User: The target is an acyl carrier protein from Actinomycetes: MDRVYDRLVTLLSDKFEVDPGQIGPDVTLDELALDSLAVVELYVTLQEEWQVPLDDSAAAADLTVTDVARAVTALLDTTGPSTGHEAVQ

The starting binder is an antibody Fv, with each chain numbered sequentially: VH: EVQLVQSGAEVKKPGSSVKVSCKASGGSFKWNIFSWVRQAPGQGLEWMGGIFLLGNATNYAQKFQGRVTITADESTSTAYMELSSLRSEDTAVYYCARLNIRRDLGYSWGQGTLVTVSS VL: NFMLTQPHSVSESPGKTVTISCTRSSGVIGDNDVYWYQQRPGSAPTTVIYNNNKRPSGVPDRFSGSIDSSSNSASLTISGLKTEDEADYYCQSSERPLSPKVFGGGTKLTVL

Backbone model:
């Protein structure tokens, strides 16, 4: 069970009001009808929630739900730029 | 297909530093993780650290913390590993290895860079 | 902190099958955790198995990887052994892409 993926699906349905039936691992953010502002908001939310330096300048509409989850997961055990925020779980 | 070409062999004195480069050809450099792995003569593989350019995030093996710096330059598609305060025990072949987060097909390896530290 | 333990050497005849073990000392081997590398003398390592049991393009299907949960170990199996398979083989654990990487000590395969 991928904890980041599952939380991302919940976030998309609850905060971004995406129909849960449309969310899947290979579905792109564009296919979920997220515009560029929503994608930036998603990235900021993920940075704050997971306390990872997820750079929103890399946000792209052709990213799949799995791509986003993998990016967050790759950053979880890093010594990169400190966010200074506590994780919200 | 990604090819990794590393800088040439170096001979260094104890106490100096070395910076090895690893140029990647092809694709989405930002989505790559570069790991640096060394191999002393007759010994096994030893992970030194890695970098994920998305987020400019690094992680280092505890053994090398404070002596190793891993960086990357997206504009030249090149990753770097700098090891300072060299000792004779740092004589090894230094490898870069690359993994693409979006298309995980396993690690690709550079050809290796021999660093010899002699007094 | 954990260790990966491999046999120091194995040998087998051409055409036969060999299995190289890789045992994790603590914690559980997870999904997609184990990589196997082949290193011929004087050459860089190459990946022969990634994510426990997947082969990169160009790696023959006589190479296979597996996980045994009961012994907390991974195995590299090479069937139809060829003299070109004579090399050192390393296992490596990777839970996350930037997590610390742990290598096994390596196994020297001799094809007699």
């Amino acid at each position: 069970m991928d904890r980041v993926y599952d939380r991302l699906v919940t976030l998309l349905s609850d905060k971004f009001e995406v129909d849960p039936g449309q969310i899947g691992p290979d579905v792109t953010l564009d296919e979920l009808a997220l515009d560029s502002l929503a994608v930036v908001e998603l990235y900021v939310t993920l940075q704050e929630e997971w306390q990872v330096p997820l750079d929103d300048s890399a946000a792209a509409a052709d990213l799949t739900v799995t791509d986003v989850a993998r990016a967050v997961t790759a950053l979880l055990d890093t010594t990169g730029p400190s966010t200074g925020h506590e994780a919200v779980q | 297909e990604v090819q990794l070409v590393q800088s040439g062999a170096e001979v260094k004195k104890p106490g100096s530093s070395v910076k090895v480069s690893c140029k990647a050809s092809g694709g989405s450099f930002k989505w790559n993780i570069f790991s640096w792995v060394r191999q002393a003569p007759g010994q096994g593989l030893e992970w030194m650290g890695g970098i994920f350019l998305l987020g400019n995030a690094t992680n280092y093996a505890q053994k090398f913390q404070g002596r190793v710096t891993i960086t990357a330059d997206e504009s030249t598609s090149t990753a770097y590993m700098e090891l300072s305060s060299l000792r004779s025990e740092d004589t090894a072949v230094y490898y870069c290895a690359r993994l693409n987060i979006r298309r995980d097909l396993g690690y690709s390896w550079g050809q290796g860079t021999l660093v010899t530290v002699s007094s | 902190n954990f260790m990966l333990t491999q046999p120091h050497s194995v040998s087998e005849s051409p055409g036969k099958t060999v299995t190289i073990s890789c045992t994790r000392s603590s914690g559980v081997i997870g999904d997609n955790d184990v990589y196997w590398y082949q290193q011929r003398p004087g050459s860089a390592p190459t990946t022969v198995i990634y994510n426990n049991n997947k082969r990169p393009s160009g790696v023959p299907d006589r190479f296979s990887g597996s996980i045994d949960s009961s012994s907390n170990s991974a195995s590299l199996t090479i069937s139809g052994l060829k003299t070109e398979d004579e090399a050192d083989y390393y296992c490596q654990s990777s839970e996350r892409p930037l997590s610390p990487k742990v290598f096994g000590g390596g196994t020297k395969l001799t094809v007699l």

Where does it sit on the target?

Model: On a mostly helical surface that mixes hydrophobic and charged residues. VH lies against the target's A58, L63, R70, A71, A74, L75 and T78 and forms a salt bridge with D67. VL covers much of the stretch from T73 to T78, including the acidic D77. The structures and the effect of every change come from computational prediction, and none of it is measured.

User: What does VH I101D, in CDR-H3, do?

Model: The mutant scores below the starting design, which remains the current lead. The isoleucine rests against target R70. An aspartate might seem a natural partner for arginine, but the mutant cannot be placed reliably on the target. Possibly the position needs nonpolar contact more than an opposite charge.

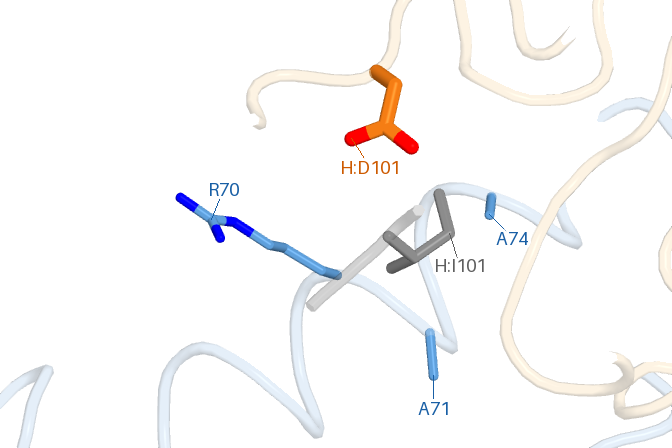
VH I101D laid onto the earlier pose, with the old side chain gray, the new one orange and target R70, A71 and A74 blue. Only one of the repeated predictions is pictured each time, with dashes for its possible hydrogen bonds; a bond that most other predictions lack is treated as absent in the text.

User: And VH L54V, in CDR-H2?

Model: The modelled interface improves, and this becomes the current lead. Valine keeps the leucine's contact with target A58, while nearby VH F52 now reaches target A71. The shorter side chain may let the loop settle more comfortably against the helices.

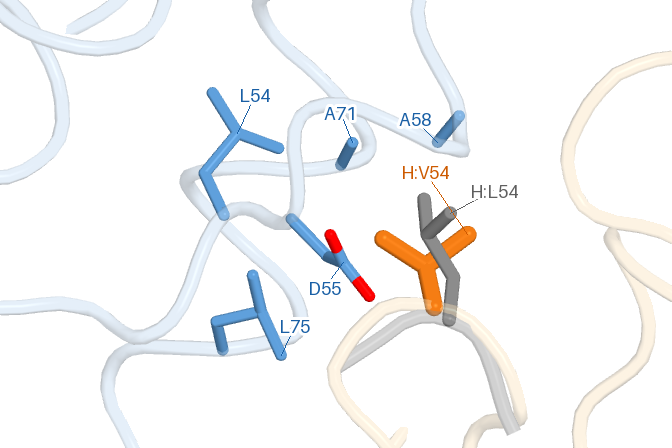
VH L54V among target L54, D55, A58, A71 and L75.

User: What about the next residue along, with VH G55A?

Model: It comes out far behind in the prediction, so glycine stays. The glycine only grazes target P53, D55 and P81, yet with alanine the binder's placement becomes uncertain. There may be no room for a methyl group, or the loop may need a backbone shape that glycine adopts most easily.

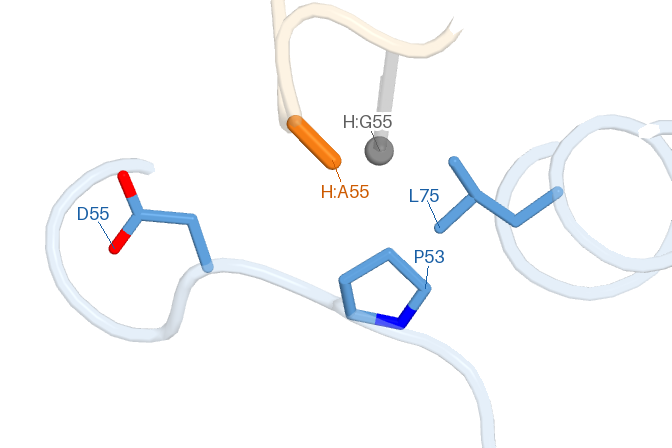
VH G55A near target P53, D55 and L75.

User: How does VH R102H, in CDR-H3, fare?

Model: It is predicted to bind much more weakly and is dropped. In the current lead, the arginine forms salt bridges with target D62 and D67, hydrogen-bonds to the D62 backbone and lies against L63. The mutant yields no dependable structure of the complex, but histidine is shorter and mostly uncharged, so it is probably a poor match for this acidic patch.

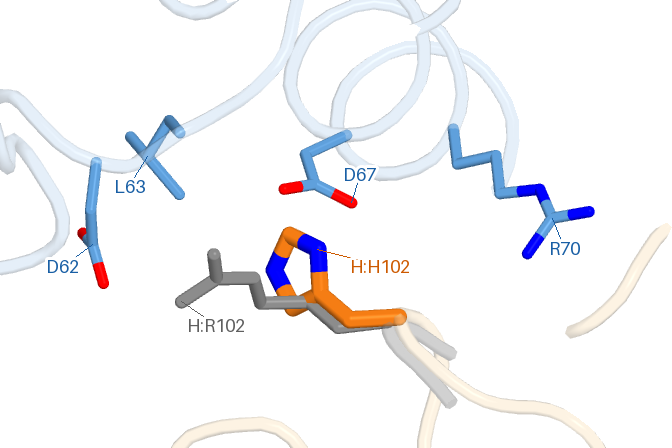
VH R102H laid onto the earlier pose, with target D62, L63, D67 and R70.

User: What happens with VL L98F, in CDR-L3?

Model: This mutant scores above the current lead and replaces it, carrying VH L54V + VL L98F. Phenylalanine keeps the contact with target T78 and adds a hydrogen bond between its backbone and that of target A74.

The binder also shifts. VH V54 gains a backbone hydrogen bond with target D55, while VH F52 leaves target A71 and A74, and VH A57 leaves target T78. The benefit may therefore owe as much to the new seating as to the ring itself.

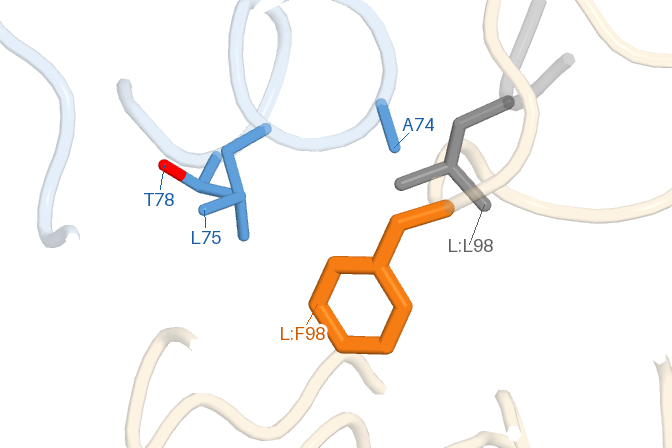
VL L98F beside target A74, L75 and T78.

User: What does VH V54L do in this background?

Model: The modelled interface deteriorates sharply, and valine is kept. Leucine retains the contact with target A58 and the backbone bond with D55, and also reaches target L54 and A71. But the binder moves: VH I101 loses target R70, VH R102 loses its bond to the target D62 backbone, and VL R96 approaches the like-charged target R3. A new salt bridge from VH K30 to target D55 does not rescue it. The longer side chain seems to gain local contact at the expense of the wider fit.

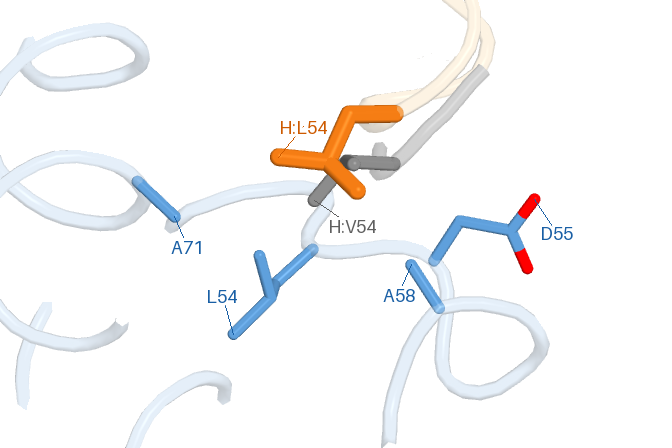
VH V54L with target L54, D55, A58 and A71.

User: And VH R102P?

Model: It is predicted to bind worse, so arginine stays. Proline still touches target L63 and D67, and its backbone hydrogen-bonds to R70, but the salt bridges with D62 and D67 disappear. As the binder shifts, VH W31 trades target L63 for A58 and L75. The lost charge pairing is a likely cost, as it is with histidine.

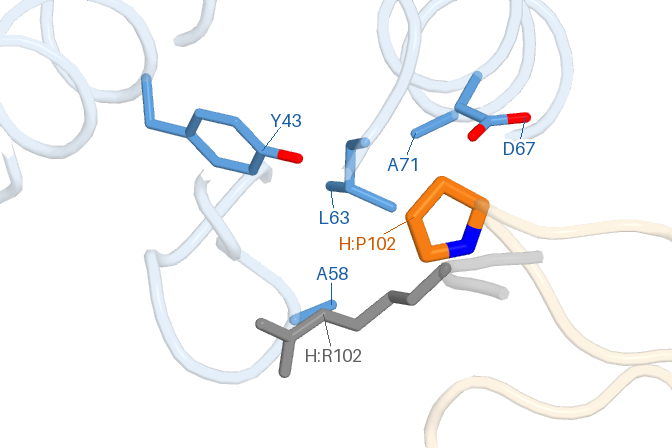
VH R102P, with the old binder laid onto the new pose, near target A58, L63, D67 and A71.

User: How does VH G55P compare?

Model: It scores far below the current lead and is set aside. Glycine sits at the very edge of contact with target P53, D55 and L75, and the proline mutant has no trustworthy placement. Proline adds bulk and restricts the backbone, and either could upset this loop.

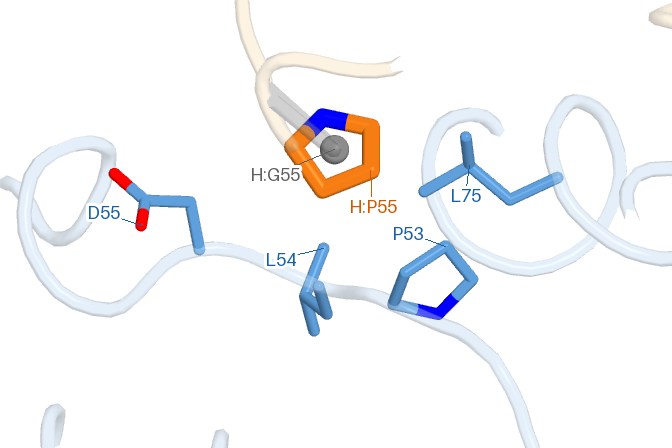
VH G55P laid onto the earlier pose, by target P53, L54, D55 and L75.

User: What about VH F52V, in CDR-H2?

Model: It comes out far ahead in the prediction, making the current lead VH F52V + VH L54V + VL L98F. Where phenylalanine rests only on target L75, valine fits against A74, L75 and T78.

The binder resettles, bringing VH V54 against target A71 and VH K30 into a salt bridge with target D55. Some VL contacts go, including the backbone bond from VL F98 to target A74. A plausible reading is that the large ring at VH 52 holds the loop away from the helix, and valine lets it close in.

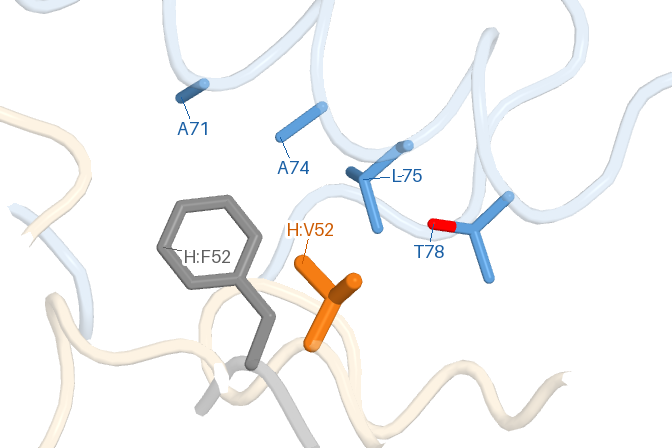
VH F52V against target A71, A74, L75 and T78.

User: What does VL F98H give?

Model: Much weaker predicted binding, so phenylalanine is retained. In the current lead it spreads across target R70, T73, A74 and D77, with its backbone hydrogen-bonded to D77. Histidine, in a shifted pose, keeps that bond and the contacts with A74 and D77 but loses R70 and T73. Its smaller, more polar ring seems to cover this helix face less well.

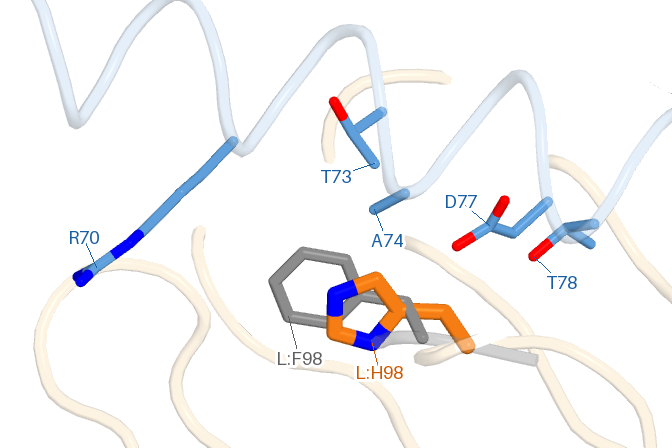
VL F98H along target R70, T73, A74, D77 and T78.

User: And VH W31I, in CDR-H1?

Model: The mutant falls far behind in the prediction and is not kept. Tryptophan spans target A58, L63, D67 and A71, whereas isoleucine merely brushes L63. Being hydrophobic is apparently not enough here without the reach and breadth of the indole ring.

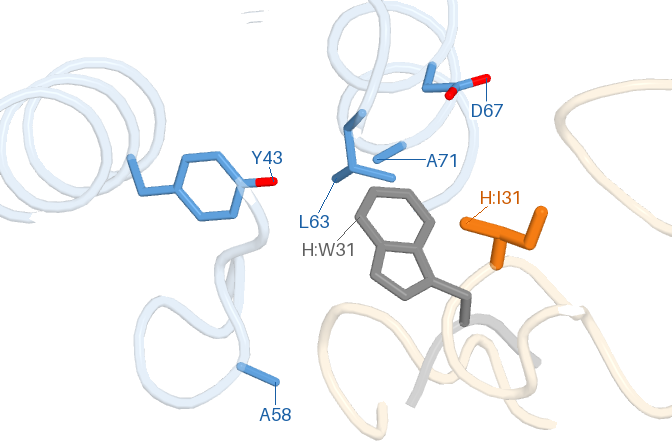
VH W31I facing target Y43, A58, L63, D67 and A71.

User: How does VH G55A behave now that VH 52 is valine?

Model: It again scores far below the current lead, and glycine remains. Glycine still just skims target P53, D55 and L75, and alanine again leaves the binding arrangement unresolved. The intolerance persists with different surrounding residues, which suggests a local constraint on space or backbone shape.

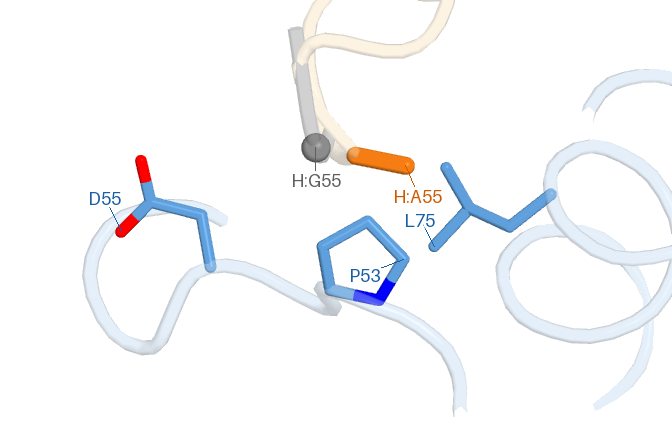
VH G55A laid onto the earlier pose, next to target P53, D55 and L75.

User: What happens with VL F98V?

Model: The modelled interface deteriorates, and the current lead stands. Valine touches target A74 and D77 but gives up R70, T73 and the backbone bond to D77, and VH W31 slips off target D67. In the shifted pose, VH N59 and VL K101 gain hydrogen bonds to the target D77 backbone, which may partly offset the losses.

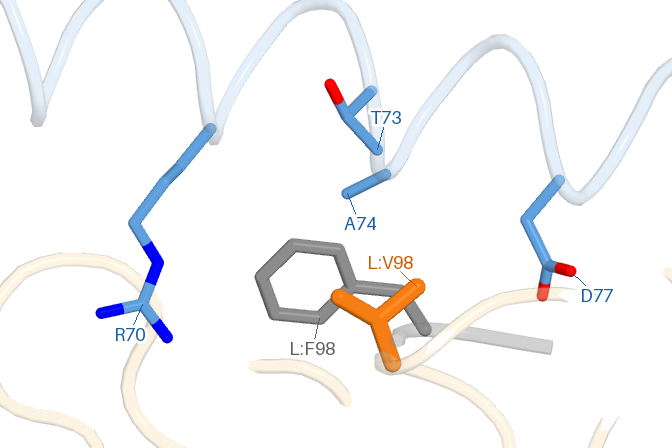
VL F98V with target R70, T73, A74 and D77.

User: And VL F98L?

Model: It is predicted to bind far worse and is dropped. Leucine keeps the backbone bond to target D77, but its packing shrinks to A74 alone. The binder shifts, and VH W31 again loses target D67. Since the smaller valine costs less, size alone cannot explain this position; the flat shape of phenylalanine may matter too.

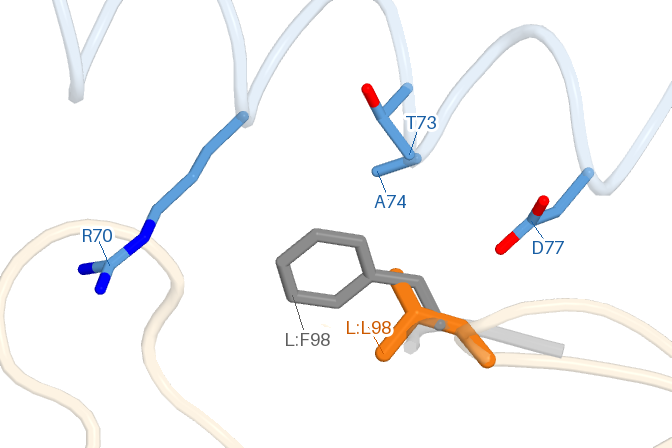
VL F98L beside target R70, T73, A74 and D77.

User: What about VL F98S?

Model: This one scores far below the current lead, so phenylalanine stays. Serine touches target A74 and hydrogen-bonds to its backbone, but no longer covers R70, T73 or D77. As the binder moves, VH W31 loses target D67 and VL R96 loses its bond to the target D77 backbone. A small polar contact appears to be a poor exchange for broad packing.

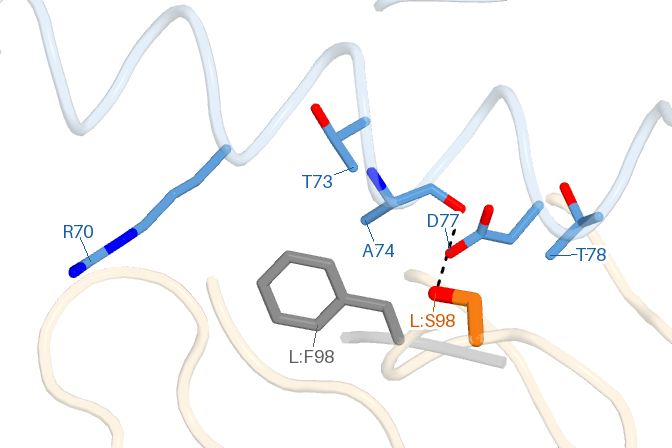
VL F98S near target R70, T73, A74, D77 and T78.

User: How does VL R96G, in the same loop, fare?

Model: It comes out behind in the prediction, and arginine is kept. The arginine lies against target D77, pairing with its charge and hydrogen-bonding to its backbone. Glycine hardly reaches that residue, and the pose changes. Losing this charged anchor is the likely cause, though a more flexible loop could contribute.

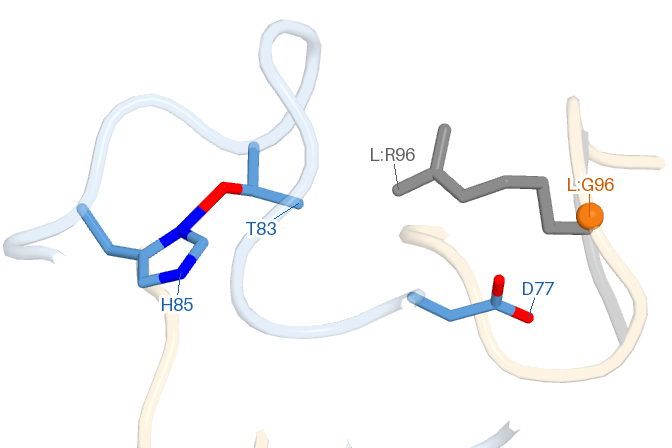
VL R96G with target D77, T83 and H85.

User: What does VH G55V do?

Model: The modelled interface deteriorates greatly, so the change is rejected. Glycine's faint contact with target P53, D55 and L75 gives way to a complex too uncertain to interpret. As with alanine and proline, crowding or backbone strain could be responsible, and the contacts cannot tell which.

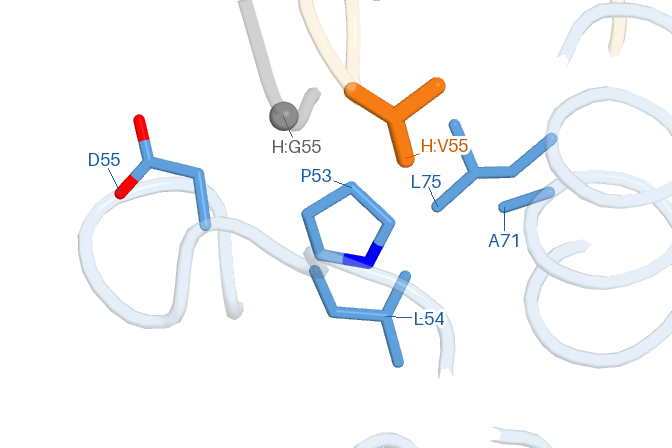
VH G55V among target P53, L54, D55, A71 and L75.

User: And VH N59L, in CDR-H2?

Model: It scores about level with the current lead, which keeps its asparagine. Both side chains rest against target T78. Leucine also reaches target S82, and the backbone of VL S99 gains a hydrogen bond to target D77, but these additions bring no clear predicted benefit.

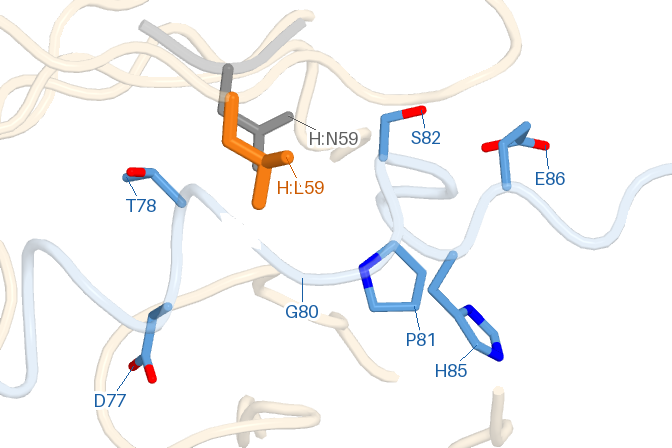
VH N59L near target D77, T78, P81 and S82.

User: Which design ranks highest overall?

Model: The one carrying VH F52V + VH L54V + VL L98F. It is predicted to bind much more tightly than the starting design, and its interface is modelled with confidence.

Its sequence is: VH: EVQLVQSGAEVKKPGSSVKVSCKASGGSFKWNIFSWVRQAPGQGLEWMGGIVLVGNATNYAQKFQGRVTITADESTSTAYMELSSLRSEDTAVYYCARLNIRRDLGYSWGQGTLVTVSS VL: NFMLTQPHSVSESPGKTVTISCTRSSGVIGDNDVYWYQQRPGSAPTTVIYNNNKRPSGVPDRFSGSIDSSSNSASLTISGLKTEDEADYYCQSSERPFSPKVFGGGTKLTVL

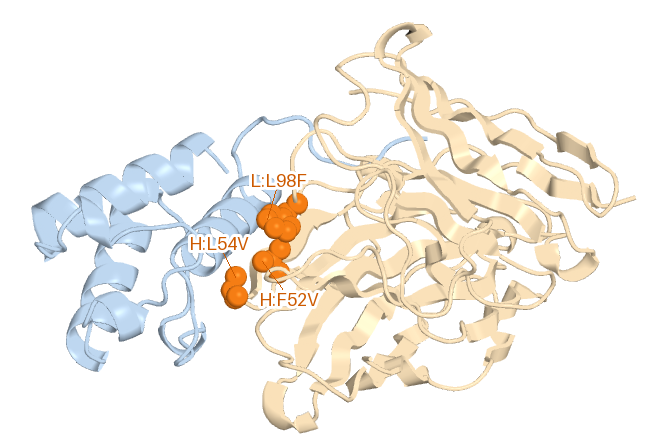
The whole final complex, with the target pale blue, the binder pale orange and the side chains that differ from the start as orange spheres.

User: So what does this target want from a binder?

Model: The predictions favor hydrophobic side chains whose shape matches each part of the surface. Broad aromatic rings suit VH 31, where tryptophan spans target A58, L63, D67 and A71, and VL 98, where phenylalanine lies along the target helix from R70 to D77. Compact valines suit VH 52 and VH 54, around target L75, and isoleucine is preferred to aspartate at VH 101, against target R70 and A74.

Around that core, they favor positive charges facing the target's aspartates: VH R102 at D67 and VL R96 at D77. VH K30 pairs with target D55 too, although no mutant tests its contribution. VH 55 does best as glycine despite making so little contact, while VH 59 accepts asparagine or leucine.

On the same predictions, the things to avoid are adding a side chain at VH 55, enlarging the valines at VH 52 and VH 54, removing the arginines at VH 102 or VL 96, and replacing the rings at VH 31 or VL 98 with smaller or more polar groups.